An exposed tryptophan is the most distinctive feature of the site, a broad aromatic surface on a stretch of protein otherwise crowded with charge. It belongs to an OmpR/PhoB-type domain-containing protein from Streptomyces, and domains of this family typically bind DNA. The binder was a minibinder of 87 residues. Its structures and binding outcomes were all computed, none measured, so every effect below is a prediction.

Target sequence: MLVARLRALARRAAAVAPPVLAGSDLSLDVAGRVCRRAGARVELTPREFAVLELLARRAGQAVSKTDLLYHAWPDEAVDPNLVEAHVSALRKKVDAAFHRKSLQTVRGIGYRLVDDRERD

Starting binder: HNSYSEKERSNEMMAGELVKVFKKIEEEGMDKEEMKKEFEKFLEKFKDKLGKKYEPVKEIMDEFLASEIEEIDEDFKEELLGVILEQ

Structure prediction before any mutation:
């Protein structure tokens, strides 16, 4: 019990958030609610962070608008268009500001976070 | 339940409605005169909720309408939605 608690504390104290994908310059520290791209901190609203978190957890996979909606607005009956609005705001903050295209629309399905350098 | 939560919900409601406006414009292939009418309806509907965001939102819309760009693009959408969702 004590050893497991000490190991958990050491992990949190020592952690630099791992990249979302191996070799990527995008990272999320979920516990600290910090996003970084190219070493710079990116300021996200709580909803933007929640959307990006699910995309990052499933990086490389298409995530449906419905799954994003339920994750970021879990107990709310809200307009599904909120997912599109927040992905648009995220693209400005984590892609356009850094000349990247890592947030992809997957027509008919939803969205996918990729390492855009690998797609060349 | 606090004022921050109500403001966030109001911003999100407006953002969702703005996305519907963008979809309608694209699906119907609207020209600039038709777009102007949709933008004016949005602005009038949300004038009170927009508050100090009203003028920046209107300015972005007016600049697009006066430009040589005939179709709404991702940069235009991102700029508008960014203002609407700003705390």
């Amino acid at each position: 019990m004590l050893v497991a608690r000490l190991r958990a504390l050491a992990r949190r104290a020592a952690a630099v958030a791992p990249p979302v994908l191996a070799g990527s310059d995008l990272s999320l520290d979920v516990a600290g609610r910090v996003c970084r791209r190219a070493g710079a901190r990116v300021e996200l609203t709580p909803r933007e962070f929640a959307v990006l978190e699910l995309l990052a957890r499933r990086a490389g996979q298409a995530v449906s608008k419905t799954d994003l909606l339920y994750h970021a607005w879990p107990d709310e009956a809200v307009d599904p268009n909120l997912v599109e609005a927040h992905v648009s705001a995220l693209r400005k903050k984590v892609d356009a500001a850094f000349h990247r295209k890592s947030l992809q629309t997957v027509r008919g399905i939803g969205y996918r976070l990729v390492d855009d350098r690998e797609r060349d | 339940h606090n004022s921050y939560s109500e403001k966030e919900r109001s911003n999100e409601m407006m953002a969702g409605e703005l996305v519907k406006v963008f979809k309608k414009i694209e699906e119907e292939g609207m020209d600039k005169e038709e777009m102007k009418k949709e933008f004016e309806k949005f602005l009038e509907k949300f004038k009170d909720k927009l508050g100090k965001k009203y003028e920046p939102v209107k300015e972005i819309m007016d600049e697009f309408l006066a430009s040589e760009i005939e179709e709404i693009d991702e940069d235009f959408k991102e700029e508008l939605l960014g203002v609407i969702l700003e705390q």

The tryptophan is Trp73, in a loop of the target. Around it the target shows acids (Glu76, Asp79, Glu84), bases (Arg47, Lys92, Lys93) and a few small or greasy residues (Leu82, Ala85, Ala89). The starting binder could not be placed on this surface with any assurance, so its own contacts could not be read while it served as the incumbent. Each round tried one or more replacements on the incumbent, and a variant took over only if it was predicted to bind better.

The first round tried E78F in the binder's helix 4. It exchanged an acidic side chain, whose partners on the target were unresolved, for a large aromatic one. Flagging E78F: predicted, and probably looser than the incumbent. The starting binder therefore stayed. Phe78 could not be placed reliably either, so the contacts gave no explanation.

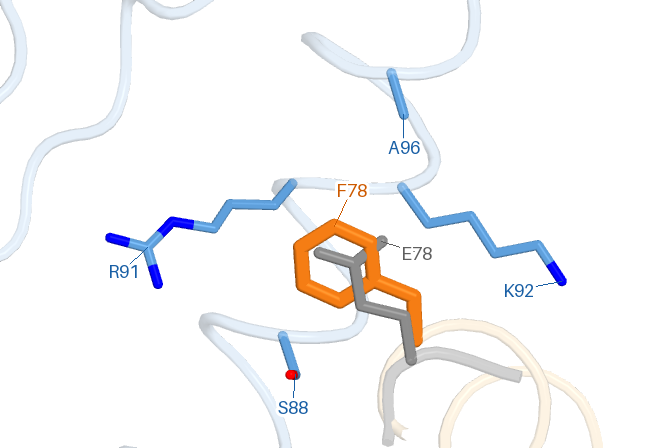
Close-up of E78F, with the old side chain in gray, the new one in orange and the target's Ser88, Arg91, Lys92 and Ala96 in blue. These views use one predicted model apiece and draw its polar contacts as dashes; the text goes by what most predictions agree on, which may be fewer bonds.

The next replacement was E12H, in helix 1 of the binder. Glu12 had no contacts that could be trusted, and histidine offered a ring in place of a full negative charge. E12H, when placed in the incumbent, was predicted to shift binding unfavorably, and the starting binder was kept. The position of His12 on the target was just as uncertain, so the cause stayed open.

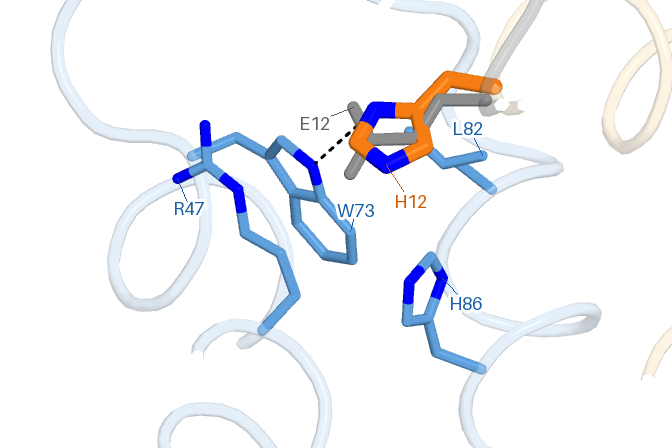
Close-up of E12H, old side chain gray and new one orange, with the target's Arg47, Trp73, Leu82 and His86 in blue.

E17Q came next, also in helix 1. It removed a negative charge while nearly preserving size and shape; what Glu17 had touched was unknown. With E17Q engineered in, the target was expected to find the binder an unchanged partner. The incumbent was retained. Gln17 held no lasting contact with the target, which may be why losing the charge mattered so little.

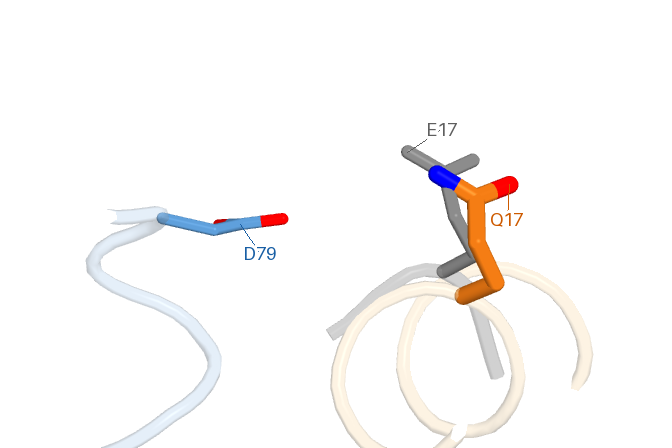
Close-up of E17Q, showing the gray original, the orange replacement and the target's Asp79 in blue.

K20M followed on the same helix, turning a long basic side chain into a long, uncharged, greasy one. The partners of Lys20 were not resolved beforehand. Outcome of K20M: the complex was modelled as essentially unchanged, and the starting binder remained in place. Met20 only grazed the target's Asn81, a contact slight enough to fit a flat result.

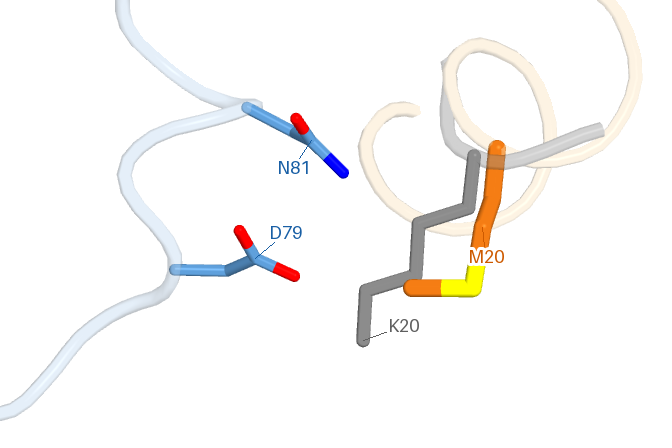
Close-up of K20M, old side chain gray and new one orange, beside the target's Asp79 and Asn81 in blue.

Two replacements then went in together: E12Y in helix 1 and E78Q in helix 4. Both removed an acid, one for an aromatic ring with a hydroxyl, the other for a neutral side chain of similar size. Neither glutamate had readable contacts. Relative to the incumbent, the pair was predicted to make a poorer binder, so neither was carried forward. Tyr12 and Gln78 were both left without a dependable placement, and the loss could not be divided between them.

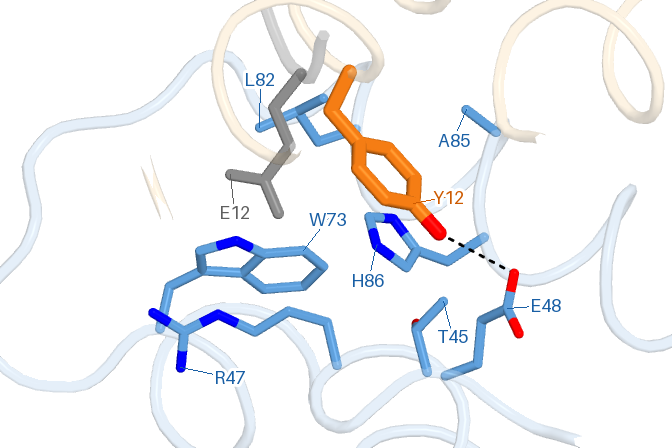
Close-up of E12Y, in gray and orange, with the target's Thr45, Arg47, Glu48, Trp73, Leu82, Ala85 and His86 in blue.

The following round moved to helix 2 with F46N, a small polar amide in place of a large aromatic ring. No target contact could be assigned to Phe46. Variant F46N on the binder: predicted affinity matched to the incumbent, which was kept. Asn46 made no lasting contact with the target, so this position probably lies outside the interface.

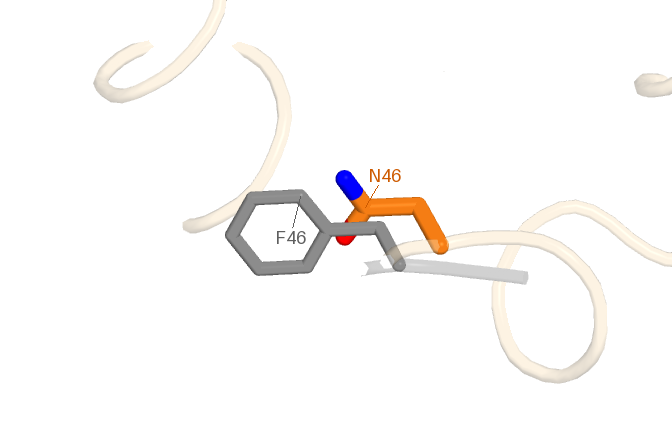
Close-up of F46N, with the old side chain in gray and the new one in orange, and no target residue near enough to be drawn.

L85S, near the end of helix 4, replaced a greasy side chain with a small polar one. The surroundings of Leu85 on the target were still undefined. Flagging L85S: predicted, and probably looser than the incumbent. The starting binder stayed. Ser85 could not be located with assurance, though the loss of greasy surface is a plausible cause.

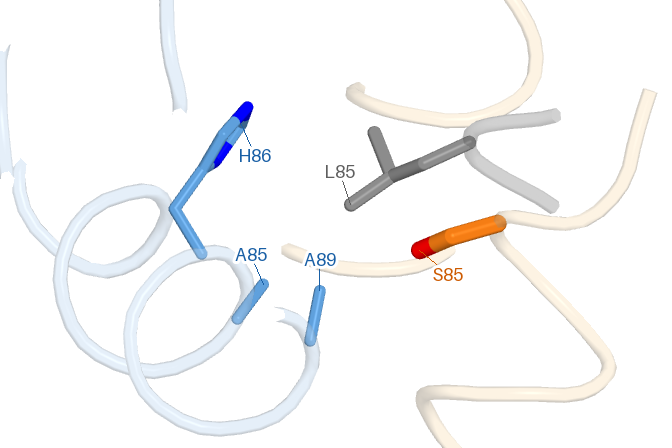
Close-up of L85S, gray for the old side chain and orange for the new, with the target's Ala85, His86 and Ala89 in blue.

Another pair was tested next: E12V in helix 1 and Q87A in the loop at the binder's C-terminal end. The first traded an acid for a compact greasy residue, and the second trimmed a polar side chain to a methyl group. Contacts at both sites were unresolved. E12V with Q87A, when placed in the incumbent, was predicted to shift binding unfavorably, and both were dropped. Neither new residue could be positioned reliably, so the share owed to each was unknown.

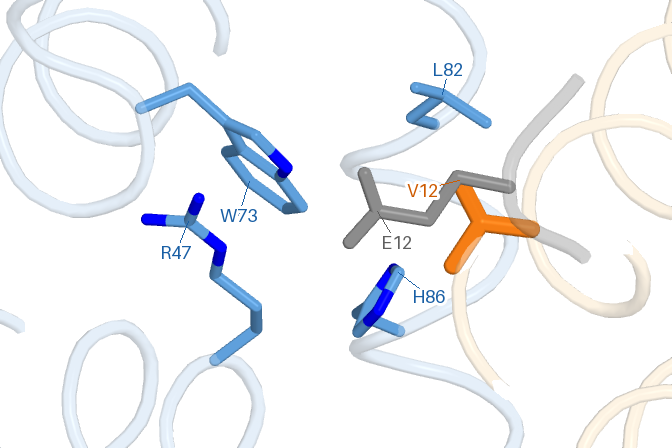
Close-up of E12V, old side chain gray and new one orange, with the target's Arg47, Trp73, Leu82 and His86 in blue.

S10E put a negative charge where helix 1 had carried a small hydroxyl. Ser10 had no contact that could be read. With S10E engineered in, the target was expected to find the binder an unchanged partner, and the starting binder held its place. Glu10 kept no lasting hold on the target; a side chain away from the interface would explain the flat result.

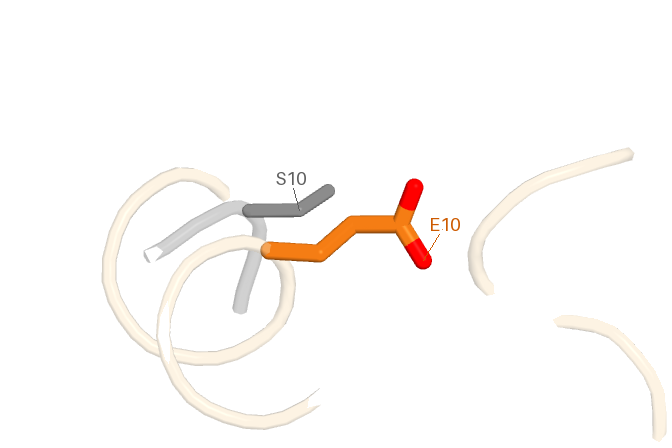
Close-up of S10E, showing the gray original and the orange replacement, with no target residue near enough to be drawn.

K77E reversed a charge in helix 4, from basic to acidic. The contacts of Lys77 were undetermined. Outcome of K77E: the complex was modelled as about as stable as before, so the incumbent did not change. Glu77 was no easier to place than the lysine had been, and the contacts could not say why so marked a change of charge had so little effect.

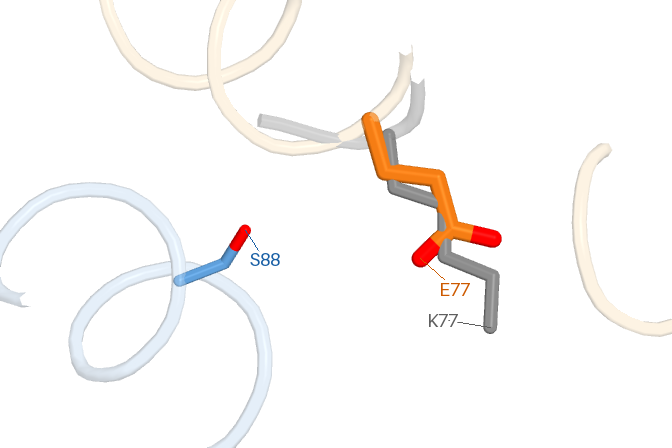
Close-up of K77E, in gray and orange, with the target's Ser88 in blue.

The next round combined K23A in helix 1 with E78R in helix 4. One cut a long basic side chain back to a methyl group; the other turned an acid into a base. Neither original residue had a trusted partner on the target. Relative to the incumbent, the double variant was predicted to be a poorer binder, and the starting binder was retained. Ala23 and Arg78 both lacked a dependable placement, so the blame could not be assigned.

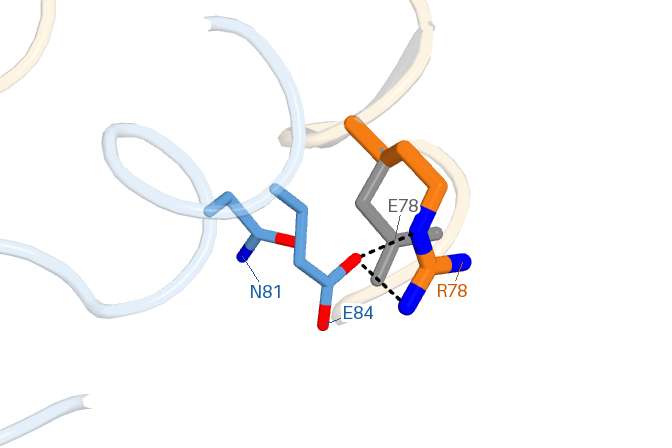
Close-up of E78R, with the old binder laid onto the new pose, old side chain gray, new one orange and the target's Asn81 and Glu84 in blue.

A15E and K20E were then introduced together on helix 1. Alanine became an acid, and a base became an acid, leaving the helix more negative; the earlier contacts of both residues were unknown. Variant A15E with K20E on the binder: predicted affinity decreased relative to the incumbent, which stayed. Neither glutamate could be placed with assurance. Repulsion from the target's own acids is a possible reason, but the two effects could not be separated.

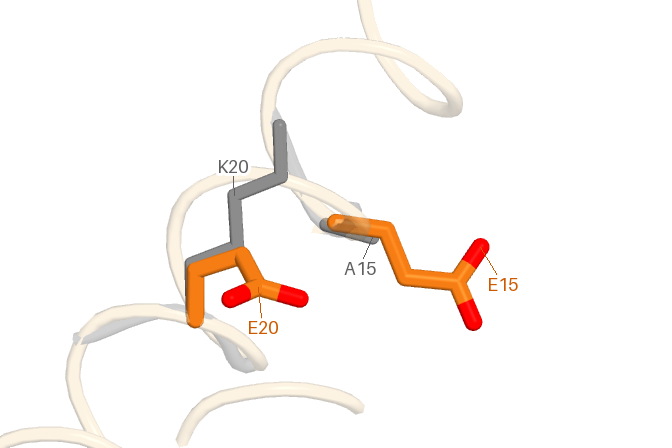
Close-up of K20E and A15E, with the old binder laid onto the new pose, old side chains gray and new ones orange, and no target residue near enough to be drawn.

Position 78 came up again with E78S, which removed the charge and left a short hydroxyl side chain. As before, what Glu78 touched was not known. Flagging E78S: predicted, and probably tighter than the incumbent. It was carried forward as the new incumbent. Ser78 had a readable placement: its side chain hydrogen-bonded to the backbone of the target's Ser88 and it packed against the target's Lys92. A small, neutral, polar residue presumably suited this spot better than a long acid.

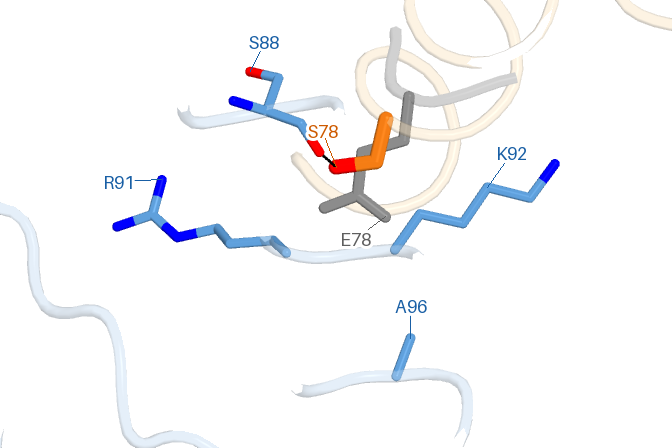
Close-up of E78S, old side chain gray and new one orange, with the target's Ser88, Arg91, Lys92 and Ala96 in blue.

K23V was tried on that new incumbent. Lys23, in helix 1, now had clear contacts: a hydrogen bond to the target's Asn81, a salt bridge with its Glu84, and an uneasy closeness to its Lys65, which has the same charge. K23V, when placed in the incumbent, was predicted to shift binding unfavorably, so Lys23 was kept. Val23 held no lasting contact. The binder's Glu17 also moved out of the reach of the target's like-charged Asp79, but that relief did not make up the difference. Valine has no charge to offer Glu84, the likely reason for the loss.

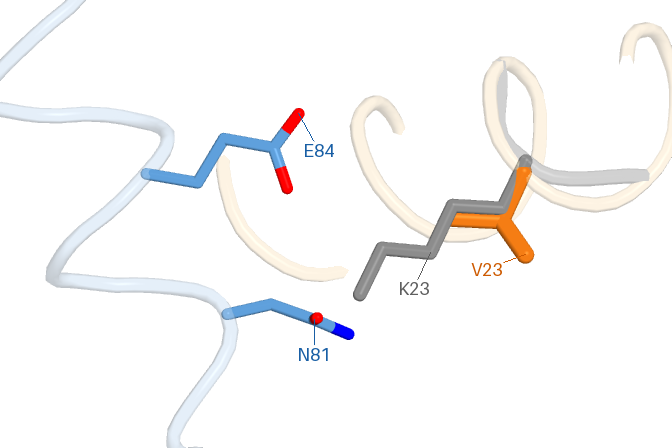
Close-up of K23V, gray for the old side chain and orange for the new, with the target's Asn81 and Glu84 in blue.

G82V added a branched greasy side chain to helix 4, where Gly82 had only brushed the target's Ala89. With G82V engineered in, the target was expected to find the binder a tighter partner, and the replacement was carried forward. Val82 packed against the target's Ala89, Lys92 and Lys93. There was a price elsewhere: Ser78 gave up its side-chain hydrogen bond to the backbone of Ser88, and the binder's Leu85 lost its packing on the target's Ala85. The added greasy surface probably outweighed both.

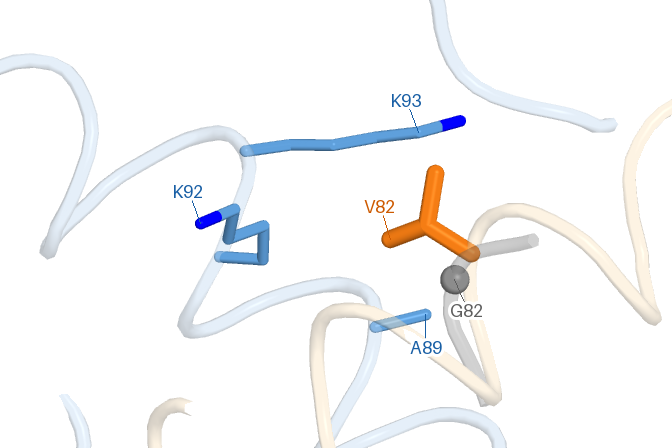
Close-up of G82V, old residue gray and new side chain orange, with the target's Ala89, Lys92 and Lys93 in blue.

G16V made the same kind of change on helix 1. Gly16 had lain only lightly against the target's Asp79, Asn81 and Leu82. Outcome of G16V: the complex was predicted to be stabilized, and the valine joined the incumbent. Val16 packed firmly against the same three target residues. Filling space that glycine had left empty is the simplest explanation.

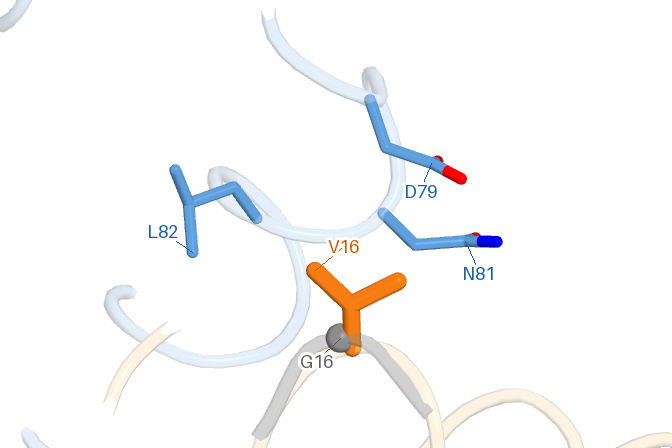
Close-up of G16V, old residue gray and new side chain orange, with the target's Asp79, Asn81 and Leu82 in blue.

The next round paired E8R in helix 1 with L81F in helix 4. Glu8 had formed a salt bridge with the target's Arg47, and Leu81 had packed on its Ala85. Relative to the incumbent, the pair was predicted to make a better binder, and both were carried forward. Arg8 now lay against Arg47 despite their like charges, and formed a salt bridge with the target's Glu76. Phe81 reached both Ala85 and Ser88. Elsewhere, the binder's Glu74 and the backbone of its Ser78 gained hydrogen bonds to Ser88, while its Glu12 lost a salt bridge with Arg47 and packing on His86, and came close to the like-charged Glu76. A new charge pair and a wider aromatic contact may both have helped, but nothing separated their shares.

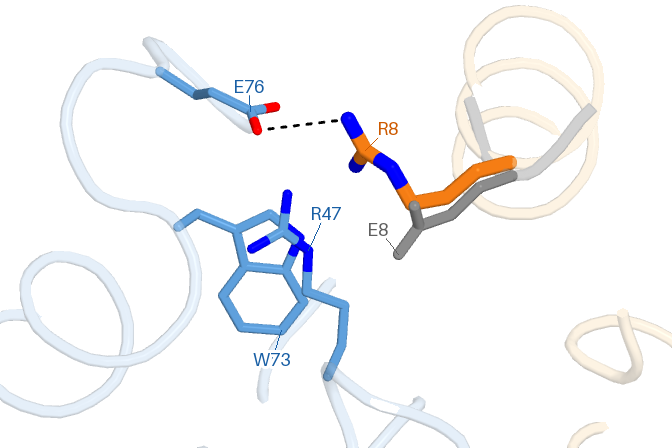
Close-up of E8R, gray for the old side chain and orange for the new, with the target's Arg47, Trp73 and Glu76 in blue.

E12I returned to helix 1 and replaced an acid with a branched greasy residue. In the incumbent, Glu12 hydrogen-bonded to the target's Trp73, packed against Trp73 and Leu82, and sat near the like-charged Glu76. Variant E12I on the binder: predicted affinity decreased greatly relative to the incumbent, and Glu12 was kept. Ile12 retained only the packing on Leu82, and the binder's Arg8 lost its packing on Arg47. Isoleucine's side chain cannot hydrogen-bond, so losing the polar link to Trp73 was a likely part of the cost.

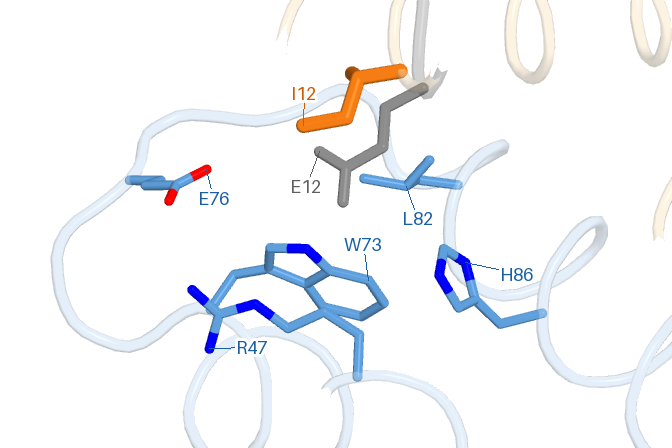
Close-up of E12I, old side chain gray and new one orange, with the target's Arg47, Trp73, Glu76, Leu82 and His86 in blue.

The best design overall was therefore the incumbent that entered that last round, carrying E8R, G16V, E78S, L81F and G82V. It was predicted to bind far better than the starting binder, and its placement on the target was modelled with confidence.

Final binder: HNSYSEKRRSNEMMAVELVKVFKKIEEEGMDKEEMKKEFEKFLEKFKDKLGKKYEPVKEIMDEFLASEIEEIDEDFKSELFVVILEQ

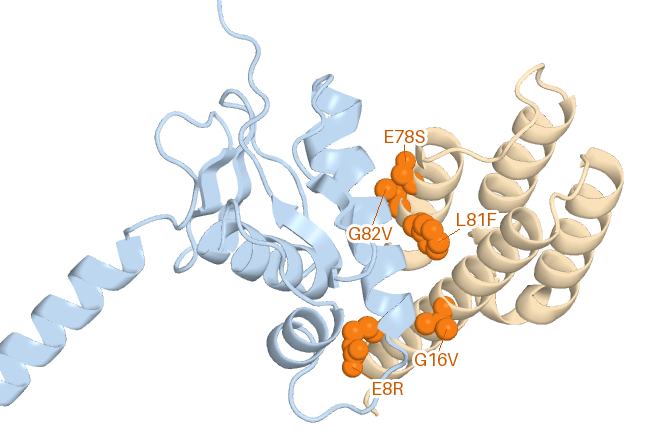
The whole final complex, target in pale blue and binder in pale orange, with the side chains that differ from the start shown as orange spheres.

Two binder helices carried the modelled interface. On helix 1, the predictions favored an acid at position 12, facing the target's Trp73 and Leu82: histidine and isoleucine each did worse alone, and tyrosine and valine did worse in company with other changes. Position 23 called for a lysine, to meet Asn81 and Glu84; valine lost both contacts, and alanine fell short in a pair. Valine suited position 16, against Asp79 and Leu82, and the original Val19 packed nearby on Asn81 and Ala85. Lys20 paired with Asp79 in the final model, yet methionine had cost nothing in the starting binder, so that charge looked helpful rather than essential. An acid there did worse, though only alongside A15E.

On helix 4, position 78 favored a small polar residue over phenylalanine, while glutamine and arginine failed only in pairs. Valine at 82 covered Ala89 and the flanks of Lys92 and Lys93. Position 85 was best left greasy, beside Ala85 and His86. Arginine at 8 and phenylalanine at 81 were favored as a pair, with their separate merits untested.

What the predictions advised against was removing the acid at 12 or the base at 23, making 85 polar, or placing aromatic bulk at 78. Changes at 10, 17, 46 and 77 made little predicted difference, so effort seemed better spent on the residues facing the target.